Designing a minibinder against an Imm1 family immunity protein

The target is an Imm1 family immunity protein from Allokutzneria, or possibly one domain of it: MIDVIFRDLSTSDGRQVGLQARTADDVEQVIDALAQPKSASGMVTHDGRELWEGKYPDHELVVVIDGELDLGALYYWDRDTPRARTLGPGGGPDFEDENVDFPPASWLPRAQIANALAEFIATGHRPTCVTWQAIPQTW

The starting binder is a helical protein of 83 residues: SRVFASPEAAFEYAVRQFEATGGEPSAESNKLLREMFAALRKILEAKGSRRASLELQALKRERGELTNQEVVDRLKAIYDRVR

In silico complex, binder last:
């Protein structure tokens, strides 16, 4: 099971929304919610992974869905997997918020992002059904 | 969209602007908190700090249980530890 938290920026306080997903149908509901205008990036955690220091999830998975373009992007790292973004053909939006940056080459059809989230539910590890690119450490 | 020389400068500016509001809840103070989160994320990514990045994620989850000032104090503590 995964937890997904995002902010609804249609409100001035950015109300936090929490969703859970266990099944492919649950993943579609999550994707639909993130696809809404003014939905911010979703922070995703898997409940099957051990806590770092008994306190923190030991991984970070961030998802964005652009509902108008039917595109999505993922950012992932864990204790064993370096930081990466999904790799697409290019031409997507340049996205930034409090949780993530996604350059134009990050974006994939939203159905592939749904498949990746379903794989993450099943394995608890970085999805293999999408291509990843390393994140350069530059400023 | 303001342009900063570094994410450290962006973080410090957002803190100063938040403190100038007196910490009162508002659309402006909430936006400044999001700017602090964004700037600190970039700092932690650049430094490769894994534990502090997970602390930041946890703070985002706890935020609804904290006052804006408590959130800012937590962000400043992380910032001071890693800068």
């Amino acid at each position: 099971m995964i937890d997904v938290i995002f902010r609804d920026l249609s409100t001035s306080d950015g109300r936090q929304v929490g969703l859970q997903a266990r099944t492919a149908d649950d993943v579609e509901q999550v994707i639909d919610a993130l696809a809404q205008p003014k939905s911010a990036s979703g922070m995703v955690t898997h409940d099957g992974r051990e806590l770092w220091e008994g306190k923190y999830p030991d991984h970070e998975l961030v998802v964005v869905i652009d509902g108008e373009l039917d595109l999505g992007a993922l950012y992932y790292w864990d204790r064993d997997t370096p930081r990466a973004r999904t790799l697409g053909p290019g031409g997507g939006p340049d996205f930034e918020d409090e949780n993530v940056d996604f350059p134009p080459a990050s974006w994939l059809p939203r159905a592939q992002i749904a498949n990746a989230l379903a794989e993450f539910i099943a394995t608890g590890h970085r999805p293999t059904c999408v291509t990843w690119q390393a994140i350069p450490q530059t400023w | 969209s303001r342009v900063f020389a570094s994410p450290e400068a962006a973080f410090e500016y957002a803190v100063r602007q938040f403190e100038a509001t007196g910490g009162e809840p508002s659309a402006e103070s909430n936006k400044l908190l999001r700017e602090m989160f964004a700037a600190l994320r970039k700092i932690l990514e650049a430094k490769g700090s894994r534990r502090a990045s997970l602390e930041l994620q946890a703070l985002k989850r706890e935020r609804g249980e904290l006052t804006n000032q408590e959130v800012v104090d937590r962000l400043k503590a992380i910032y001071d530890r890693v800068r």

The site is a set of target strands and their neighboring loops. Binder helix 2 lies along the acidic stretch from target Glu96 to Asp101, while helix 3 runs from target Trp52, Tyr56 and Trp77 toward target Ile5 and Arg7. All structures and effects on binding here are computed, not measured. Each round makes one or two swaps in the parent, the best design so far.

Round 1 swaps binder Phe37 to Tyr in helix 2, where the Phe grazes target Glu98. Following the swap, predicted binding is essentially unaltered. Tyr rests more fully against Glu98, apparently to little benefit, and the parent stays.

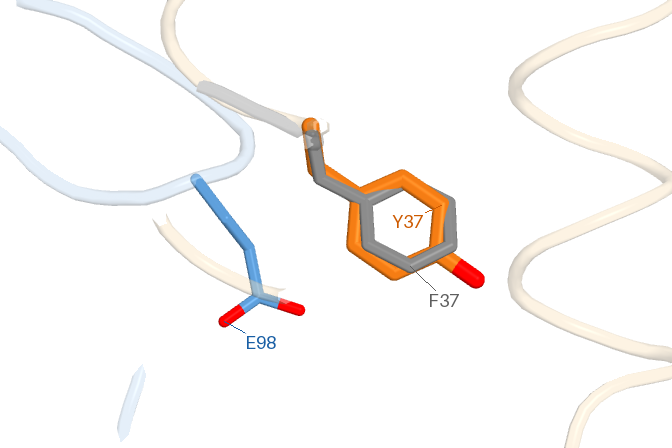
Phe37 to Tyr beside target Glu98, with the old side chain gray, the new one orange and target residues blue. These views use one predicted model apiece and draw its polar contacts as dashes; the discussion ignores those that don't recur across predictions.

Round 2 swaps binder Pro7 to His in helix 1 and Lys42 to Phe in helix 2. Both old residues touch target Trp139, and Lys42 forms a salt bridge with target Glu96. Basically, the pair pushes predicted binding downward. His makes no lasting contact, and Phe lies against Glu96 without pairing its charge. Either loss could be responsible.

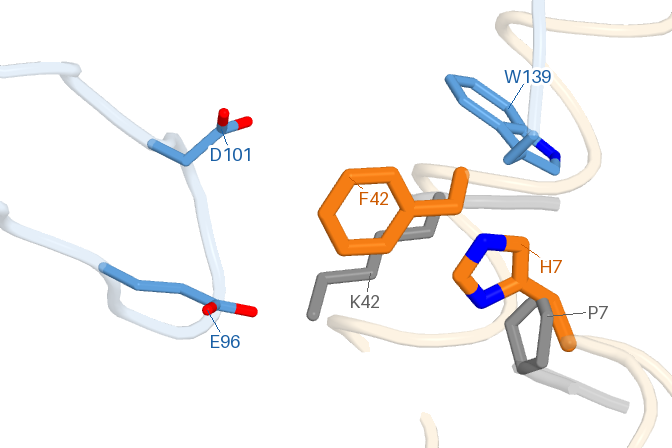
Lys42 to Phe and Pro7 to His, with target Glu96, Asp101 and Trp139.

Round 3 swaps binder Arg50 to Gln in helix 3. The Arg lies against target Trp52, Trp77 and Arg79 and hydrogen-bonds to the Arg79 backbone. By the model's reckoning, the variant is a stronger binder than the parent, and replaces it. Gln keeps both tryptophans but leaves Arg79. Removing a positive charge near a target arginine may help.

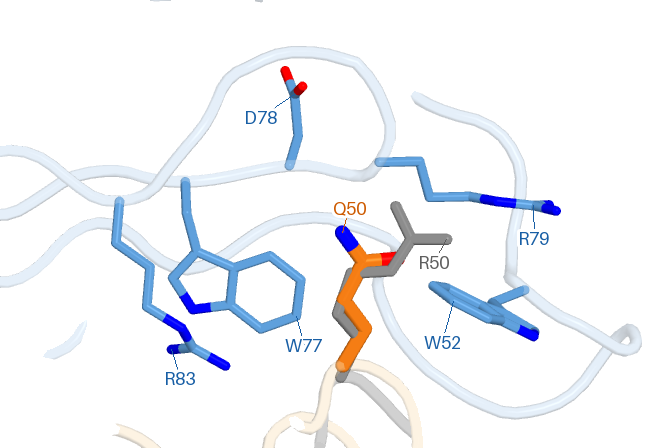
Arg50 to Gln, with target Trp52, Trp77, Asp78, Arg79 and Arg83.

Round 4 swaps binder Ala46 to Tyr and Gln57 to Ala. Ala46, in helix 2, has no regular target contact, while Gln57, in helix 3, hydrogen-bonds to the backbone of target His59. In this mutant, predicted binding is greatly diminished. The model cannot place the binder reliably, so there are no new contacts to read. The missing hydrogen bond and the added bulk are both suspects.

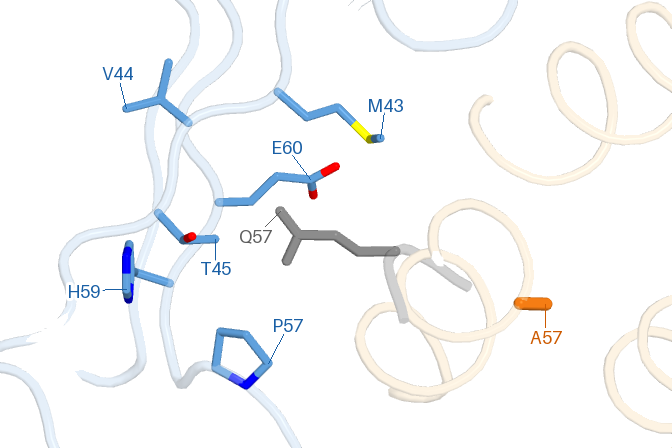
Gln57 to Ala, overlaid on the parent's pose, with target Met43, Thr45, His59 and Glu60.

Round 5 swaps binder Leu54 to Tyr and Arg63 to Glu, both in helix 3. Leu54 nestles among target Trp52, Trp77 and the stretch from Tyr56 to His59, and Arg63 sits against the like-charged target Arg7. Following these swaps, predicted binding is reduced. Glu gains a salt bridge with Arg7, but Tyr loses target Tyr56, Pro57 and His59. A poorly fitting ring may outweigh the charge pair, though neither swap is tested alone.

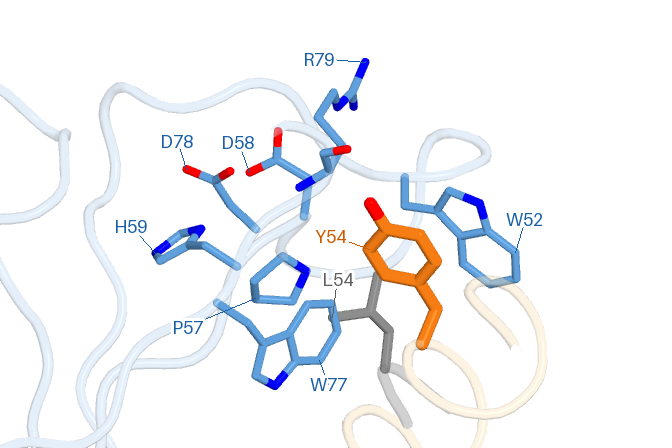
Leu54 to Tyr, with target Trp52, Pro57, Asp58, His59 and Trp77.

Round 6 swaps binder Ala38 to Lys in helix 2, where the Ala touches target Glu98. Basically, this moves predicted binding nowhere, and the parent stays. Lys extends along target Glu96, Asp97 and Glu98 but forms no salt bridge of its own, which may be why the matching charge earns nothing.

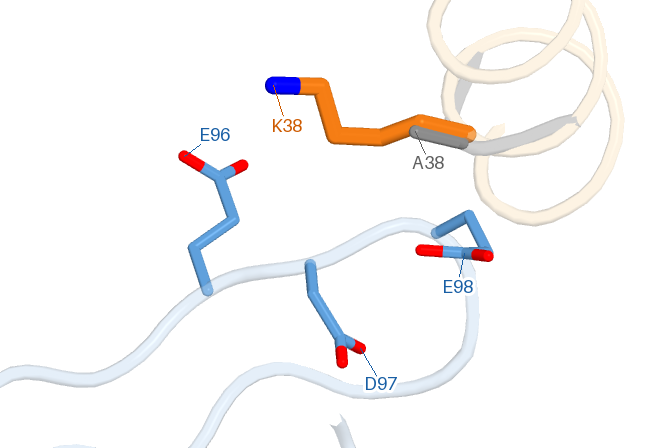
Ala38 to Lys, with target Glu96, Asp97 and Glu98.

Round 7 swaps binder Leu44 to Gln in helix 2, where the Leu just brushes target Arg83. By the model's reckoning, the variant binds more weakly than the parent. Gln hydrogen-bonds to Arg83, but the backbone of binder Ser49 stops doing so, and binder Gln50 loses target Trp52. The new bond seems to come at its neighbors' expense.

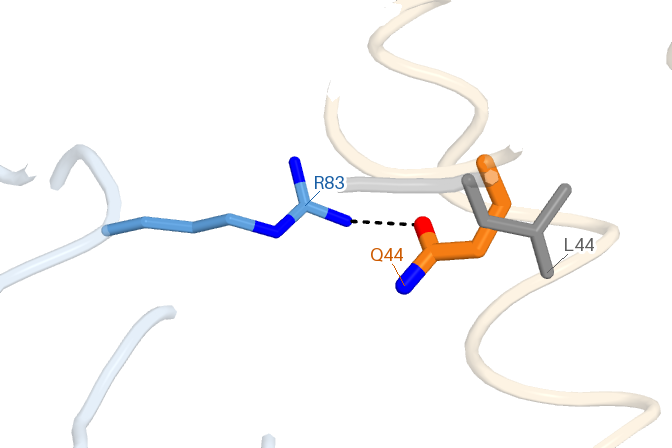
Leu44 to Gln beside target Arg83.

Round 8 swaps binder Gln50 to Val, where the Gln rests on target Trp52 and Trp77. In this mutant, predicted binding is diminished. Val only skims target Trp77 and Arg79, and the bond from binder Ser49 to target Arg83 disappears. A short, branched side chain probably lacks the reach needed here.

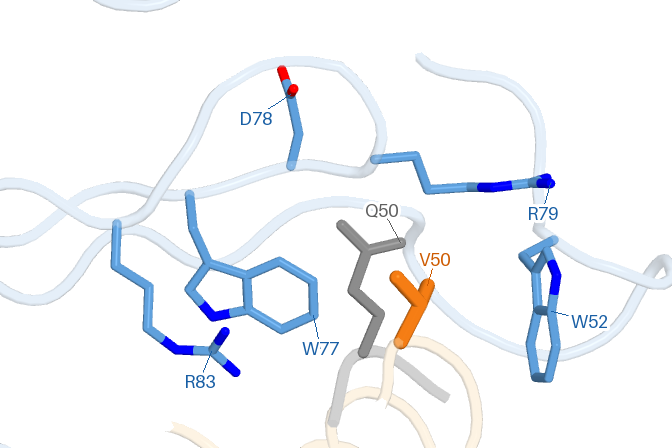
Gln50 to Val, with target Trp52, Trp77 and Arg79.

Round 9 swaps binder Asn30 to Tyr in helix 2 and Gly64 to Asp in helix 3. Asn30 grazes target Ser12 and Asp13, and Gly64 has no lasting contact. Following these swaps, predicted binding is enhanced, and the variant becomes the parent. Tyr settles against Ser12 and Asp13, binder Arg34 gains a hydrogen bond to the Ser12 backbone, and Asp forms a salt bridge with target Arg7. Both swaps extend the interface, so this round cannot divide the credit.

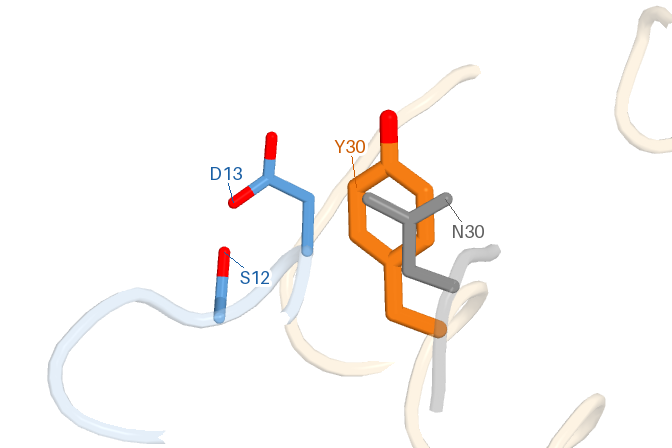
Asn30 to Tyr, with target Ser12 and Asp13.

Round 10 swaps binder Gln57 to Arg and Arg63 to Tyr. Gln57 bonds to the target His59 backbone, and Arg63, besides touching target Arg7, forms a salt bridge with target Glu98 in this parent. Basically, the pair drives predicted binding down. The new Arg reaches target Met43 and Glu60 and hydrogen-bonds to target Val44 and Thr45, while Tyr keeps only Arg7. These gains apparently fail to repay the lost bonds and the binder's loosened hold on target Ser12.

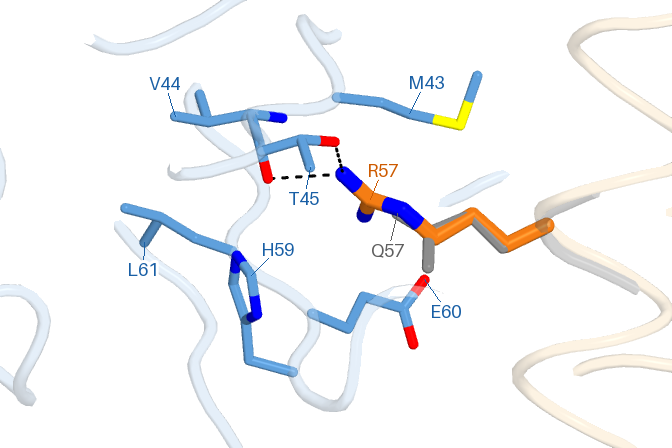
Gln57 to Arg, with target Met43, Val44, Thr45, His59 and Glu60.

Round 11 swaps binder Gln50, which lies against target Trp52 and Trp77, back to Arg. By the model's reckoning, the variant binds about as well as the parent, which stays. Arg recovers its contacts with target Arg79. The advantage of Gln in round 3 therefore does not recur in this background, and charge repulsion is at best a partial explanation for it.

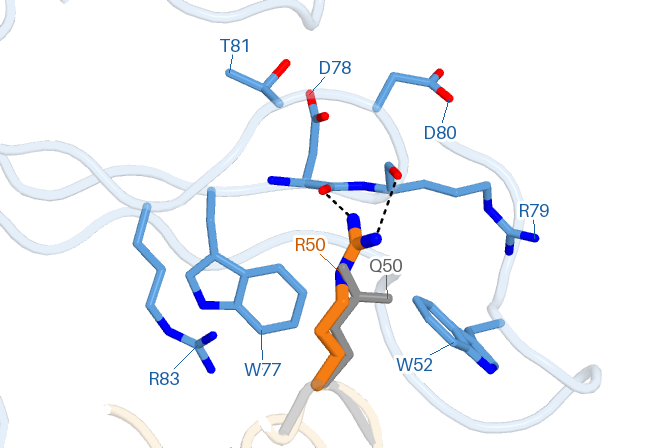
Gln50 to Arg, with target Trp52, Trp77 and Arg79.

Round 12 swaps binder Gln50 to Ala and Lys60 to Asn. Gln50 touches target Trp52 and Trp77, while Lys60, in helix 3, lies against target Met43 and hydrogen-bonds to target Asn99 and the Glu98 backbone. In this mutant, predicted binding is diminished. Ala retains only Trp77, and Asn keeps the partners of Lys but has no charge to offer the acidic stretch. Either shortening could matter.

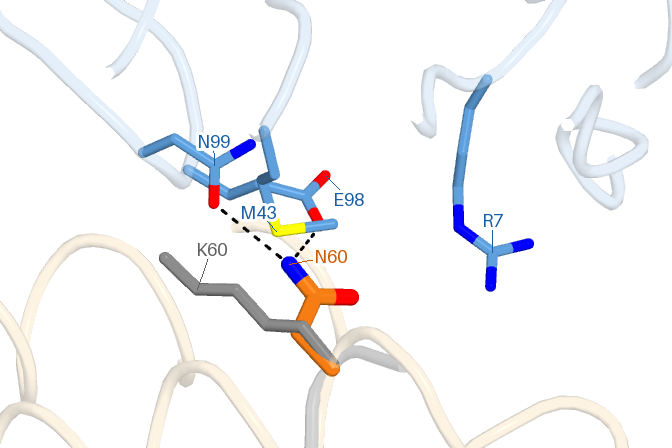
Lys60 to Asn, with target Arg7, Met43, Glu98 and Asn99.

Round 13 swaps binder Leu54 to Phe and Gln57 to Tyr. Leu54 sits among target Trp52, Tyr56, Pro57 and Trp77, and Gln57 bonds to the target His59 backbone. Following these swaps, predicted binding is reduced. Phe spreads toward target Asp78 and Arg79, and Tyr bonds to the target Val44 backbone instead. Binder residues 54 and 58 both lose Tyr56, suggesting that the rings disturb the seating of helix 3.

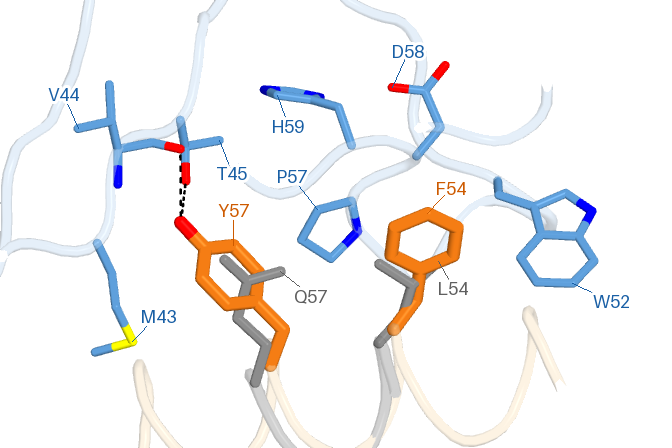
Leu54 to Phe and Gln57 to Tyr, with target Met43, Val44, Trp52, Pro57 and His59.

Round 14 swaps binder Arg41 to Thr in helix 2. The Arg hydrogen-bonds to the backbone of target Asp97, Glu98 and Asn99 and forms a salt bridge with target Asp101. Basically, predicted binding goes nowhere, and the parent stays. Thr keeps just the Glu98 backbone bond and contact with Asn99. The contacts do not explain why so much can be shed.

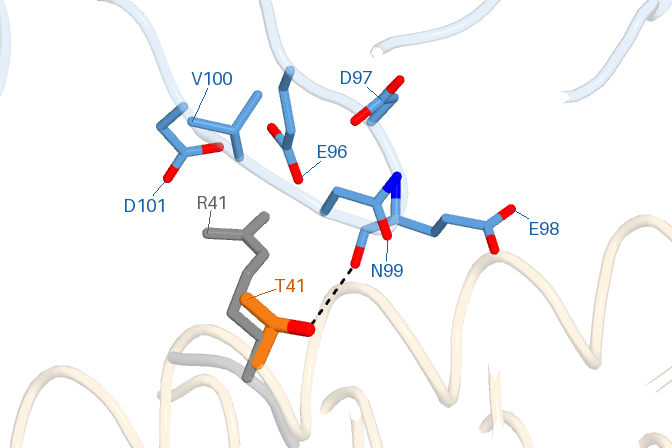
Arg41 to Thr, with target Glu96 through Asp101.

Round 15 swaps binder Gln50, again resting on target Trp52 and Trp77, to Glu. By the model's reckoning, the variant is about as good a binder as the parent, which stays. Glu gives up Trp52, keeps Trp77 and forms a salt bridge with target Arg79. With Gln, Arg and Glu all accepted, length seems to matter more here than charge.

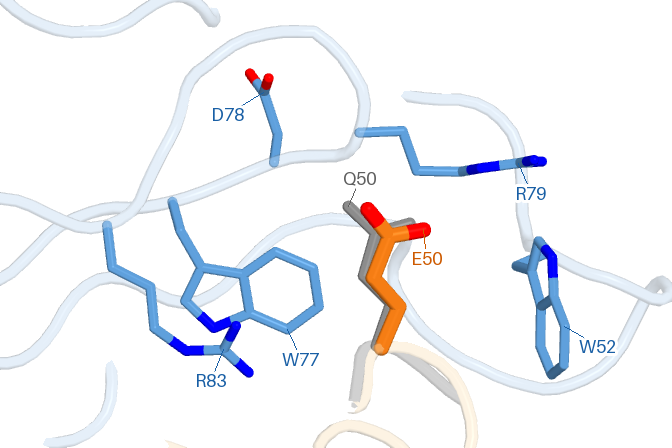
Gln50 to Glu, with target Trp52, Trp77 and Arg79.

Round 16 swaps binder Asp64, the salt-bridge partner of target Arg7, to Ala. In this mutant, predicted binding is preserved, and the parent stays. Ala makes no lasting contact, so the bridge looks dispensable. This points toward binder Tyr30 as the source of the gain in round 9, although replacing Gly with either residue might also steady the helix.

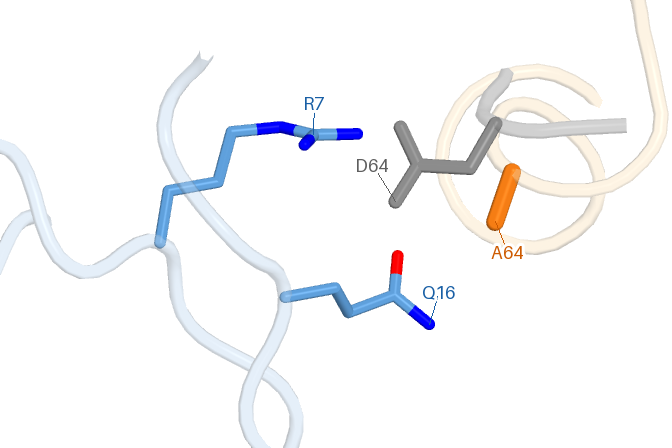
Asp64 to Ala, with target Arg7 and Gln16.

Round 17 swaps binder Leu54 to Ile, where the Leu contacts target Trp52, Tyr56, Pro57 and Trp77. Following the swap, predicted binding is essentially unaltered, and the parent stays. Ile loses Pro57 but keeps the aromatic partners, including the Tyr56 that Tyr and Phe both lost. A medium-sized aliphatic side chain appears to suit this spot.

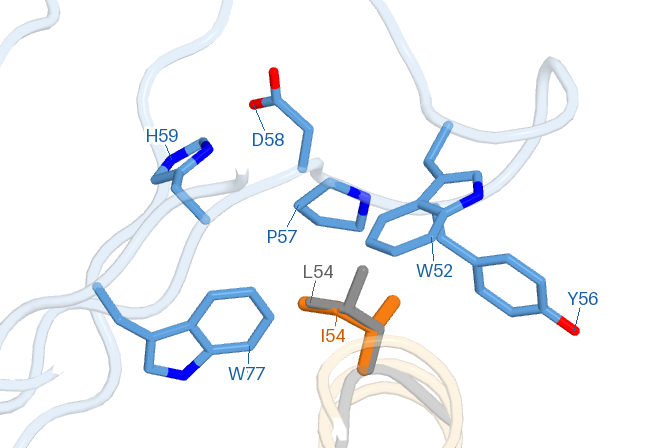
Leu54 to Ile, with target Trp52, Tyr56, Pro57 and Trp77.

Round 18 swaps binder Ser53 to Lys and Arg61 to Trp in helix 3. Ser53 touches target Trp77 and hydrogen-bonds to target Arg83, and Arg61 leans on target Ile5. Basically, the pair pushes predicted binding downward. Trp covers more target surface, including Asp3, Met43 and Thr45, but Lys trades the Arg83 bond for a like-charge encounter, and the binder lets go of target Ser12. Repulsion and bulk are both plausible causes.

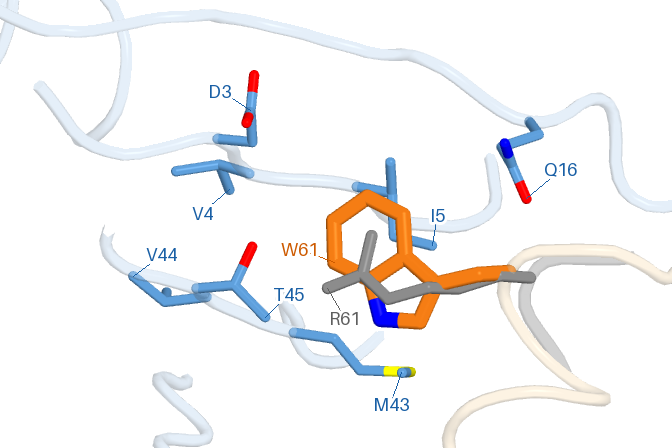
Arg61 to Trp, with target Asp3, Val4, Ile5, Met43 and Thr45.

Round 19 swaps binder Arg61 to His and Arg63 to Asn. Arg61 touches target Ile5, and Arg63 touches target Arg7 while pairing with target Glu98. By the model's reckoning, the variant is a weaker binder than the parent. His keeps Ile5, but Asn scarcely reaches Arg7, and binder Arg34 loses its bond to target Ser12. The missing Glu98 salt bridge may contribute, though the swaps are not separated.

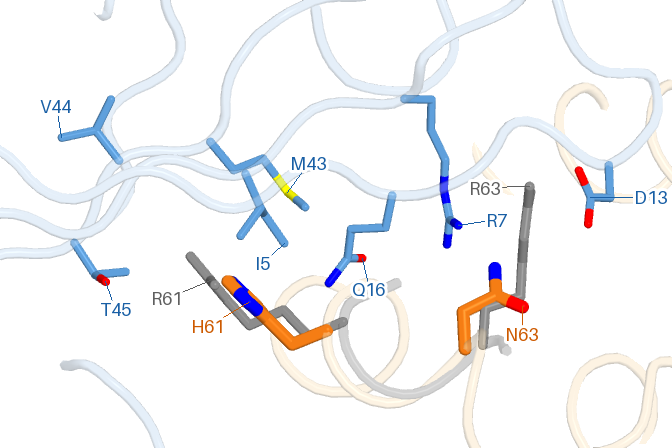
Arg61 to His and Arg63 to Asn, with target Ile5, Arg7 and Met43.

The best design overall comes from round 9 and carries Asn30 to Tyr, Arg50 to Gln and Gly64 to Asp. Its interface is confidently modelled, and it is predicted to bind better than the start: SRVFASPEAAFEYAVRQFEATGGEPSAESYKLLREMFAALRKILEAKGSQRASLELQALKRERDELTNQEVVDRLKAIYDRVR

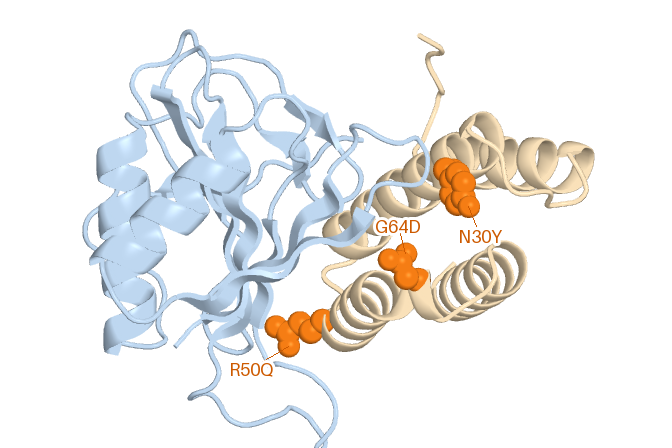
The final complex, with the target pale blue, the binder pale orange and the side chains that differ from the start as orange spheres.

The predictions favor a binder whose helix 3 fits closely against target Trp52, Tyr56 and Trp77, with Leu or Ile at binder position 54 and a long polar side chain, rather than Val, at 50. On helix 2 they favor Leu over Gln at 44, and probably Tyr at 30 against target Ser12 and Asp13. Binder positions 37, 38, 41 and 64 tolerate the swaps tried, however rich their contacts look.

Evidence from paired swaps is less certain, but it favors keeping binder Gln57 for the target His59 backbone, Ser53 for target Arg83, Arg61 for target Ile5, and the positive Lys42, Lys60 and Arg63 facing the acidic stretch. It argues against large rings at binder positions 54, 57 and 61, and most sharply against combining Tyr46 with Ala57. New contacts that displace existing ones tend to leave predicted binding no better, and often worse.